Reading a nanobody interface with a pentapeptide repeat protein

The starting design is a 126-residue nanobody (VHH) directed at a pentapeptide repeat-containing protein from Nostocaceae. Nothing here is measured: the structures are computed, and every verdict on binding is inferred from them.

Target sequence: MSQHLSSKELGELFFEIDSQPSLKLSELAKTAGLSLAEDYIGADLSDEDLSEDNLSNANFTGANLSNAKLHKTNLSGAILNNADLRNANLSDSNLSDTDLSNANLSGANLFHANLNNSNLKNANLRLR

Starting nanobody: EVQLVESGGGLVQPGGSLRLSCAASGRTSSIDVMAWFRQAPGQEREFVAGIIIEYETKLYADSVRGRFTNSRDNSKNTLYLQMNSLRAEDTAVYYCAALVDLDGGDPHDPDDYDYWGQGTLVTVSS

Here is the predicted structure of the unmutated complex.
Amino acid sequence: MSQHLSSKELGELFFEIDSQPSLKLSELAKTAGLSLAEDYIGADLSDEDLSEDNLSNANFTGANLSNAKLHKTNLSGAILNNADLRNANLSDSNLSDTDLSNANLSGANLFHANLNNSNLKNANLRLR
Amino acid sequence: EVQLVESGGGLVQPGGSLRLSCAASGRTSSIDVMAWFRQAPGQEREFVAGIIIEYETKLYADSVRGRFTNSRDNSKNTLYLQMNSLRAEDTAVYYCAALVDLDGGDPHDPDDYDYWGQGTLVTVSS
Repeated sequence: MSQHLSSKELGELFFEIDSQPSLKLSELAKTAGLSLAEDYIGADLSDEDLSEDNLSNANFTGANLSNAKLHKTNLSGAILNNADLRNANLSDSNLSDTDLSNANLSGANLFHANLNNSNLKNANLRLR
Repeated sequence: EVQLVESGGGLVQPGGSLRLSCAASGRTSSIDVMAWFRQAPGQEREFVAGIIIEYETKLYADSVRGRFTNSRDNSKNTLYLQMNSLRAEDTAVYYCAALVDLDGGDPHDPDDYDYWGQGTLVTVSS
């Protein structure tokens, strides 16, 4: 089972998402036979609009989510260890029960995010 | 130099309510997180609720979610904990804590907090 999608495979997914405003990564991944738990480790999702999607329990270990739009996204239980979330918009997102250890959240917008039971040890959360 | 003073503890029957207050004074403009922890006899200090002030992000332990509500008075440096539907297992000394620089820290980890109040006792007894 593949642990990683290639940059080309991801580009094709996000081209399709960008062309259909209501299409979500969770729906497209399901249609393509991909697993949110396994197939997005290390993925380049920078600048992507993932707002209002259900990405619970997704494995984004080491993923690049810099500048991603994650407004109102359900990420509960997601693994975001070592993920790059610089300048991501995580406002009103559900980050409960996530592993955000060693993630880079500098410049991220966490306004009203749910961080209950999250692991933020060694995360970069420069607020000043 | 931040000082934290808790108030509002007391004796209450199961199912009852209490409201705790934590007044912060001193150099409070540099505080990133204010939180409540509790410690029952023979147990380690555990996270109860908190707020990341810049983003107004509210945090709750699973054991209190839905029963406790934290809030902050924007005109004061005061953190409140409204505790409803109290149970015997909520009996503990409740501590207010402040974390100055969240960068690299975990708001759920008591070891990352810089300032602590003296605590207020909450006893839930039938």

Numbering runs sequentially along each chain, without an antibody scheme. The nanobody sits on loops near the target's C-terminus. In CDR1, D32 forms a salt bridge with target R128. In CDR2, Y55 lies against target L110, F111 and L127, while T57 and L59 meet target L115. CDR3 follows the target from L115 to L127, hydrogen bonding to its backbone and pairing binder D109 and D112 with target K121.

Every mutation is in the binder. Each mutant is built on, and compared with, the baseline, meaning the best design so far.

1. What happens when CDR3 receives both D103->Y and D106->E? Prediction: The mutant is expected to be a far weaker binder. In the baseline, D103 hydrogen bonds to the backbone of target L125, and D106 to that of target L120. The mutant cannot be placed reliably on the target. Short side chains may suit these backbone contacts, but the two effects cannot be separated.

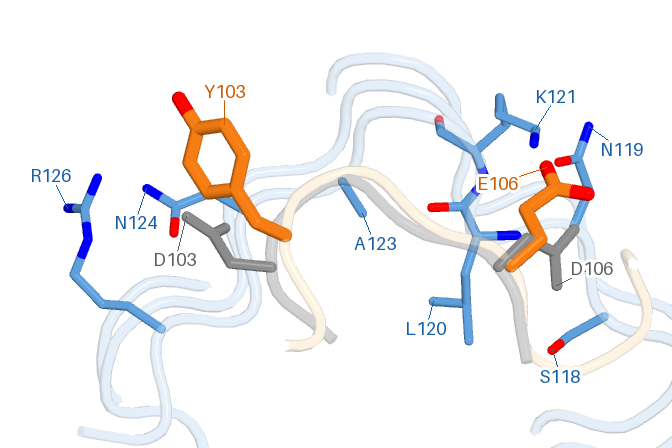
D103->Y and D106->E laid onto the earlier design's pose near target L120, K121 and R126, with old side chains gray, new ones orange and target residues blue. Dashes in these pictures mark polar contacts in a single prediction; a bond that most other predictions lack is treated as absent in the text.

2. How does T57->K in CDR2 fare? Prediction: It scores far below the baseline. T57 hydrogen bonds to the backbone of target L110 and rests against target L115. With lysine, no dependable pose emerges, perhaps because a long, charged chain has no room so near the target.

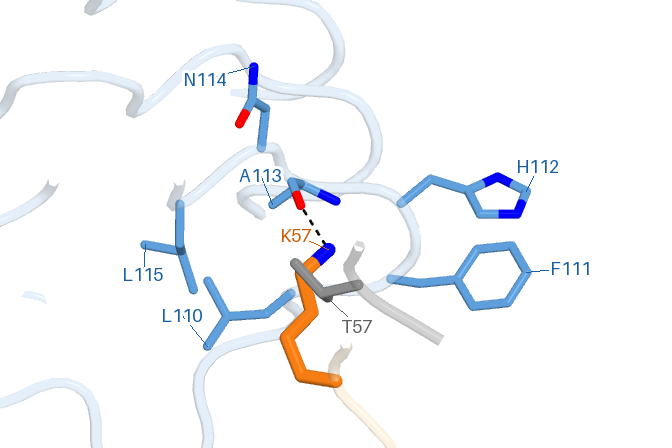
T57->K beside target L110, A113 and L115.

3. What do L102->F and D103->I do together in CDR3? Prediction: They are predicted to weaken binding. L102 touches target L125 and L127, and D103 bonds to the backbone of target L125. Phenylalanine adds bulk and isoleucine has no polar group for that bond. Either could matter, and the mutant's placement is uncertain.

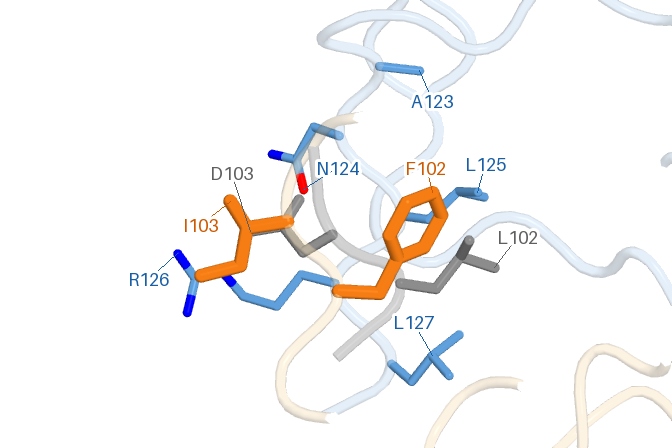
L102->F and D103->I near target L125, R126 and L127.

4. What is the effect of D106->Y in CDR3? Prediction: It is predicted to diminish binding sharply. D106 lies against target L120 and K121 and bonds to the L120 backbone. Tyrosine yields no trustworthy pose, suggesting that a large neutral ring is a poor substitute for a small acid beside this lysine.

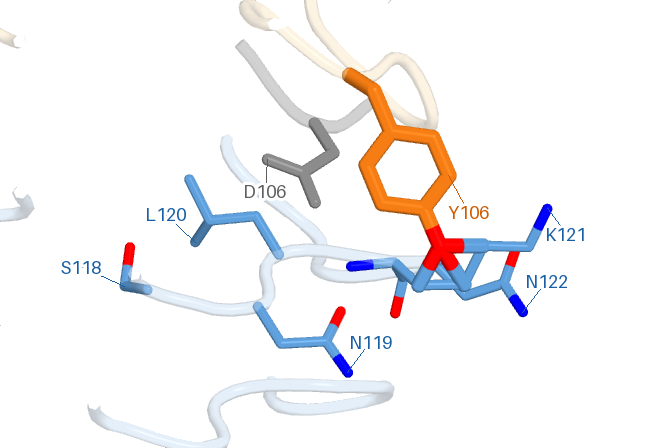
D106->Y near target L120 and K121.

5. Does S30->Y in CDR1 change anything? Prediction: The mutant scores about level with the baseline, which stays. Serine and tyrosine both merely graze target R128, so the ring seems to find little to grip at this edge.

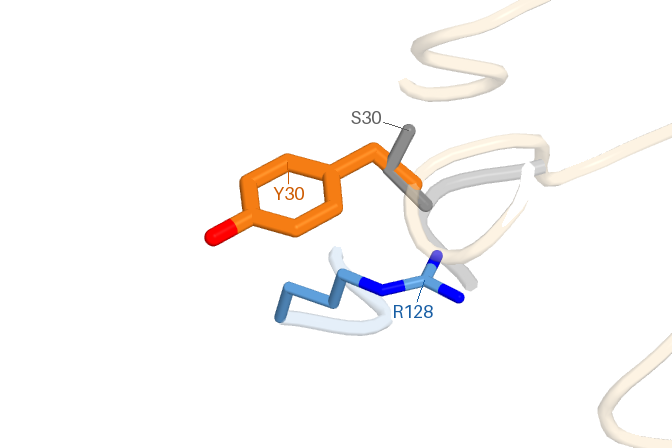
S30->Y with target R128.

6. How does E56->R in CDR2 compare? Prediction: The mutant is expected to be a weaker binder. E56 rests against target F111, whereas the arginine mutant has no reliable pose. Its positive charge or extra length may be unwelcome, though the contacts cannot say which.

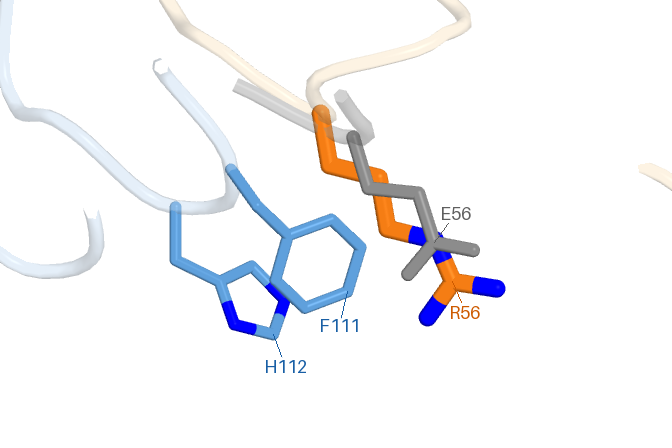
E56->R beside target F111 and H112.

7. And E56->Q at the same position? Prediction: Expected binding is essentially unchanged, and the baseline stays. Glutamine keeps the contact with target F111 and adds a hydrogen bond to target H112, while binder I31 loses its backbone bond to target R128. The negative charge appears dispensable.

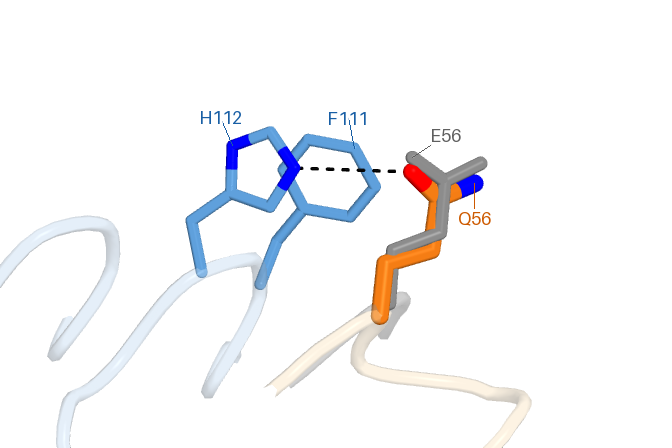
E56->Q beside target F111 and H112.

8. What follows from L102->G in CDR3? Prediction: It scores below the baseline. Glycine removes the side chain that meets target L125 and L127, and the pose becomes uncertain. Lost hydrophobic contact and a floppier loop are both plausible causes.

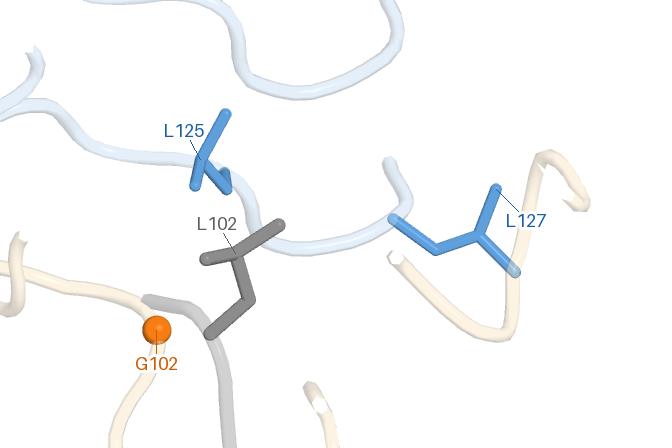
L102->G near target L125 and L127.

9. How does T57->A in CDR2 fare? Prediction: It is predicted to strengthen binding and becomes the baseline. Alanine gives up the hydrogen bond to target L110 and only brushes target L110, A113 and L115. Binder D106 and H108 also lose bonds to the backbone of target L120 and N117, respectively. These losses do not explain the gain, but given the lysine result, a small residue may simply fit best.

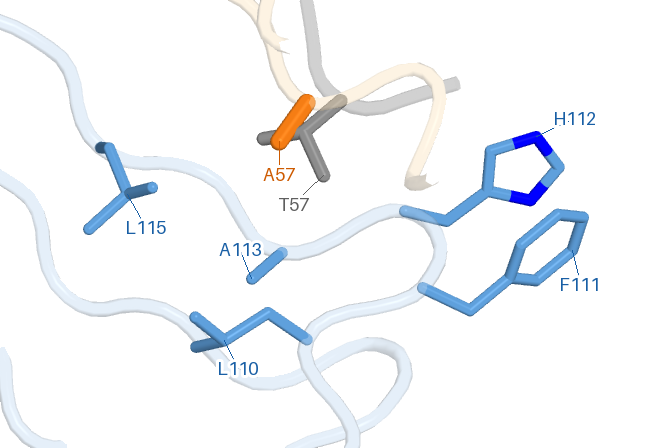
T57->A beside target L110, A113 and L115.

10. What does S29->D in CDR1 do? Prediction: It scores about the same and is not kept. In the current baseline, the S29 backbone bonds to target R128. Aspartate makes no lasting target contact, so that bond seems to count for little.

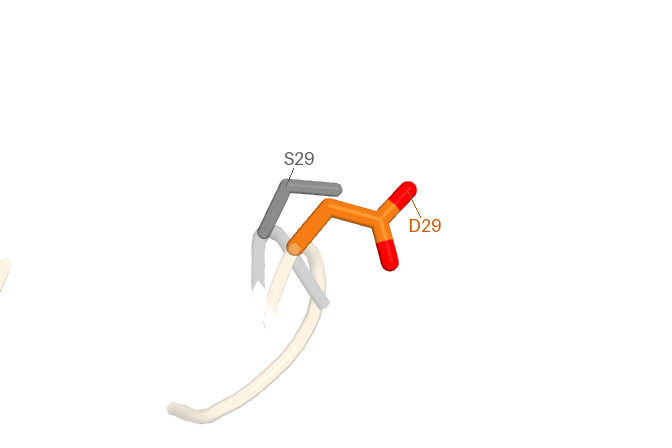
S29->D, with no target residue close enough to draw.

11. What is the effect of L59->S in CDR2? Prediction: The mutant is expected to be a much stronger binder and becomes the baseline. Leucine only leans on target L115, while serine keeps touching it and also hydrogen bonds to its backbone. Binder I52 now reaches target L115, A57 settles against target A113, and K58 pairs backbone to backbone with that alanine, although framework Y60 loses a contact with target N116. The smaller, polar residue probably lets CDR2 draw closer.

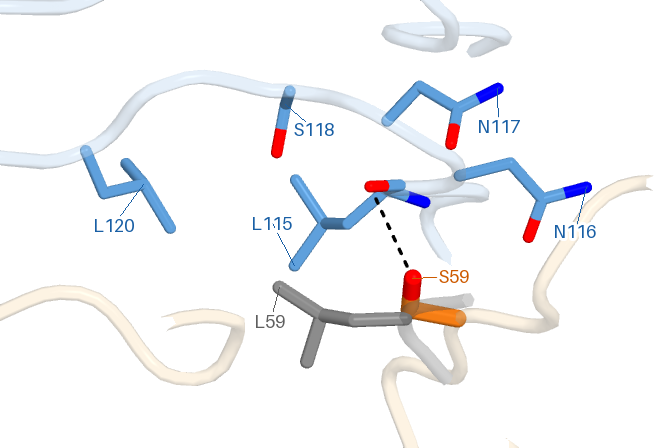
L59->S near target L115, N116 and N117.

12. What happens with K58->V and S59->Y together in CDR2? Prediction: They are predicted to weaken binding greatly. K58 pairs with the backbone of target A113 and L115, which valine only skims. Tyrosine still touches target L115 but lacks serine's hydrogen bond, and binder I52 and A57 lose their contacts. A new salt bridge from framework R65 to target D97 does not compensate. Bulk may push CDR2 away, though neither mutation is isolated.

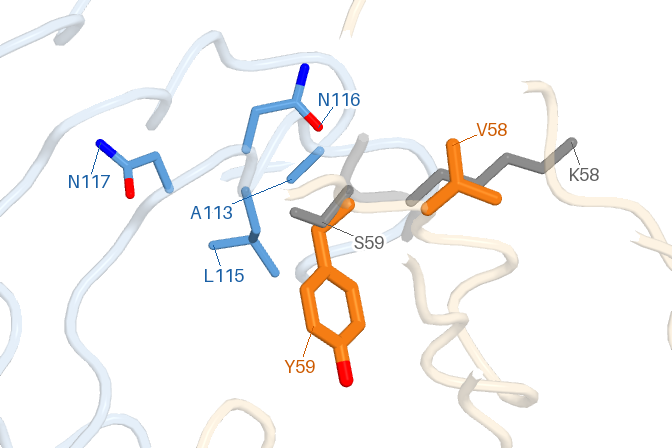
K58->V and S59->Y near target A113, L115 and N116.

13. How do S29->D in CDR1 and D109->G in CDR3 fare together? Prediction: The pair scores below the baseline. Position 29 loses only a faint contact with target R128, but glycine removes a salt bridge to target K121, and binder D106 slips off target L120 and K121. Since S29->D alone was neutral on an earlier baseline, D109->G is the likelier cause.

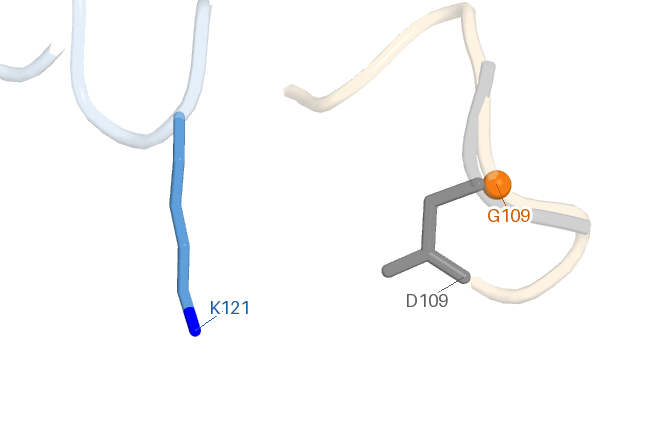
D109->G with target K121.

14. What about Y55->F in CDR2 with G105->H in CDR3? Prediction: The pair is predicted to boost binding, and both enter the baseline. Phenylalanine drops tyrosine's hydrogen bond to the backbone of target A108, keeps the contacts with target L110, F111 and L127, and adds target N109. Its backbone bond to target H112 survives. H105, like the glycine, hardly meets the target. A plain ring may suit this hydrophobic patch, but neither mutation can be credited alone.

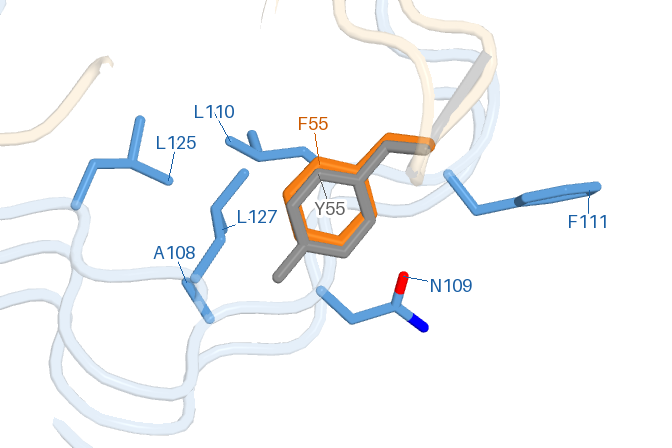
Y55->F among target A108, N109, L110, F111 and L127.

15. What does L102->F in CDR3 do on its own? Prediction: It is predicted to diminish binding. The ring keeps leucine's contact with target L125 and adds target L120. However, binder D103 loses its salt bridge and packing with target R126, and binder H108 loses its bond to the backbone of target L115. The extra bulk seems to disturb the rest of the loop.

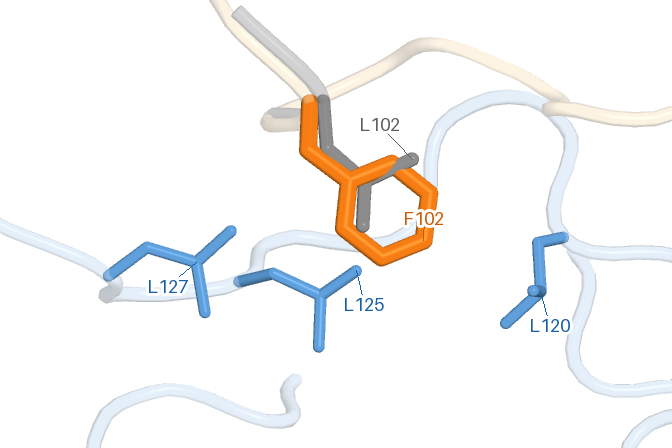
L102->F near target L120, L125 and L127.

16. How does E56->V in CDR2 compare? Prediction: Expected binding hardly moves, and glutamate stays. A hydrogen bond to target H112 gives way to nonpolar contact with the same residue, while binder S29 and D106 lose contacts with target R128 and L120, respectively. As with glutamine, a neutral side chain is tolerated.

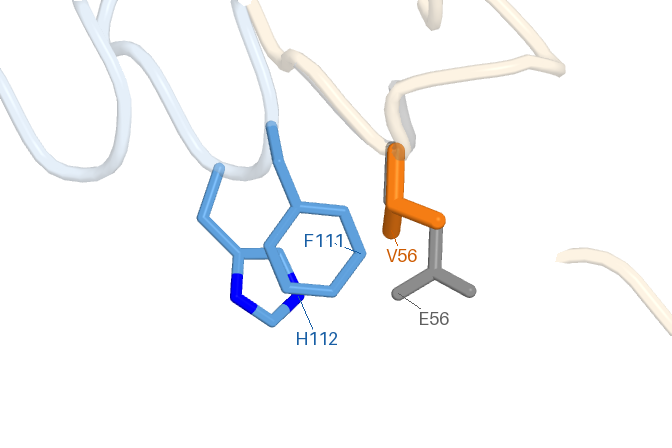
E56->V beside target F111 and H112.

17. What follows from A57->P in CDR2? Prediction: The mutant scores far below the baseline. Proline touches target L110 and L115 as well as A113, where alanine rests. Yet binder I52 leaves target L115, D32 leaves target L127, and S29 loses its bond to target R128. Proline's rigid ring may distort a stretch that pairs with the target's backbone, outweighing the added contact.

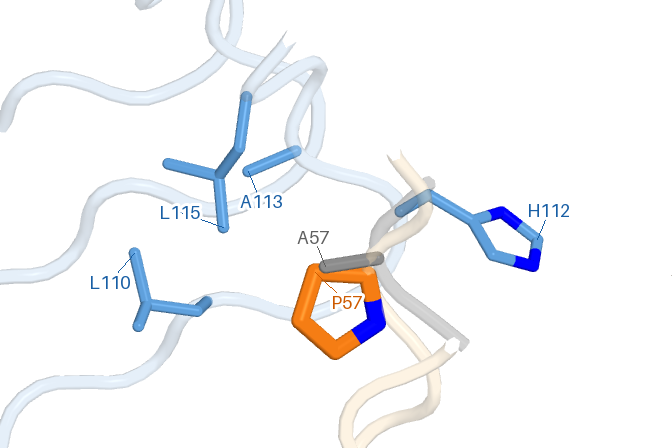
A57->P beside target L110, A113 and L115.

18. What do I52->P in CDR2 and G104->A in CDR3 do together? Prediction: The mutant is expected to be a far weaker binder. Proline loses isoleucine's contact with target L115. Alanine keeps glycine's backbone bond to target A123 but not the one to target N122, and binder I31 loses its bond to target R128. Both mutations restrict backbone shape, so either could be responsible.

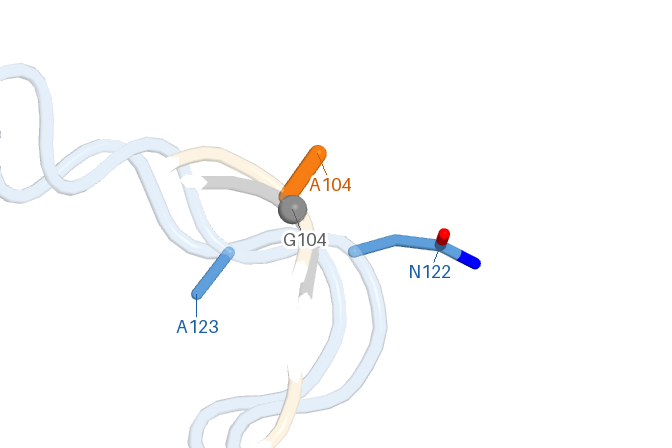
G104->A near target N122 and A123.

The best design overall is mutant 14, which carries Y55->F, T57->A, L59->S and G105->H. It scores far above the starting design, and its modelled interface is confident.

Final nanobody: EVQLVESGGGLVQPGGSLRLSCAASGRTSSIDVMAWFRQAPGQEREFVAGIIIEFEAKSYADSVRGRFTNSRDNSKNTLYLQMNSLRAEDTAVYYCAALVDLDGHDPHDPDDYDYWGQGTLVTVSS

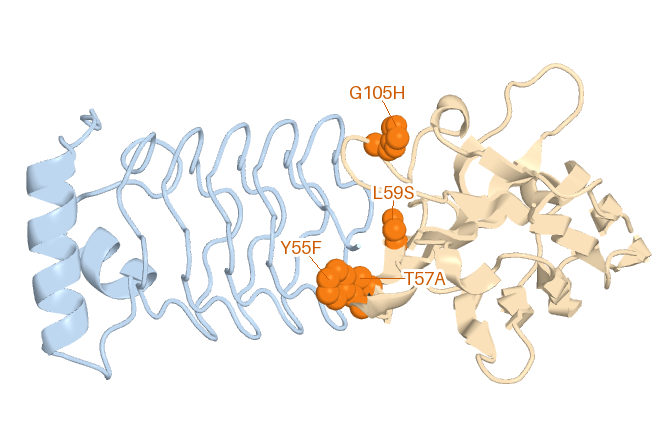
The whole final complex, with the target pale blue, the binder pale orange and the side chains that differ from the start as orange spheres.

What does this target want from a binder? The predictions favor a CDR2 that lies close along the backbone of target H112 to L115, with small alanine at binder position 57 and a small hydrogen-bonding serine at 59. An aromatic ring at 55 covers target L110, F111 and L127, with I52 against target L115.

In CDR3, they favor leucine at 102 against target L125, over both glycine and phenylalanine. They also favor keeping D103 by target L125 and R126, and D106 and D109 by target K121. G104 bonds to the target's backbone and is best left alone, although it, I52 and D103 are only changed in pairs. Binder D32, H108 and D112 keep contacts from start to finish but are untested.

Binder positions 29 and 30 tolerate the changes tried, and 56 accepts glutamate, glutamine or valine. The predictions argue against arginine at 56, lysine or proline at 57, large rings at 102 and 106, and probably bulk at 59. Overall, they favor close backbone pairing and acids beside the target's basic residues over larger side chains.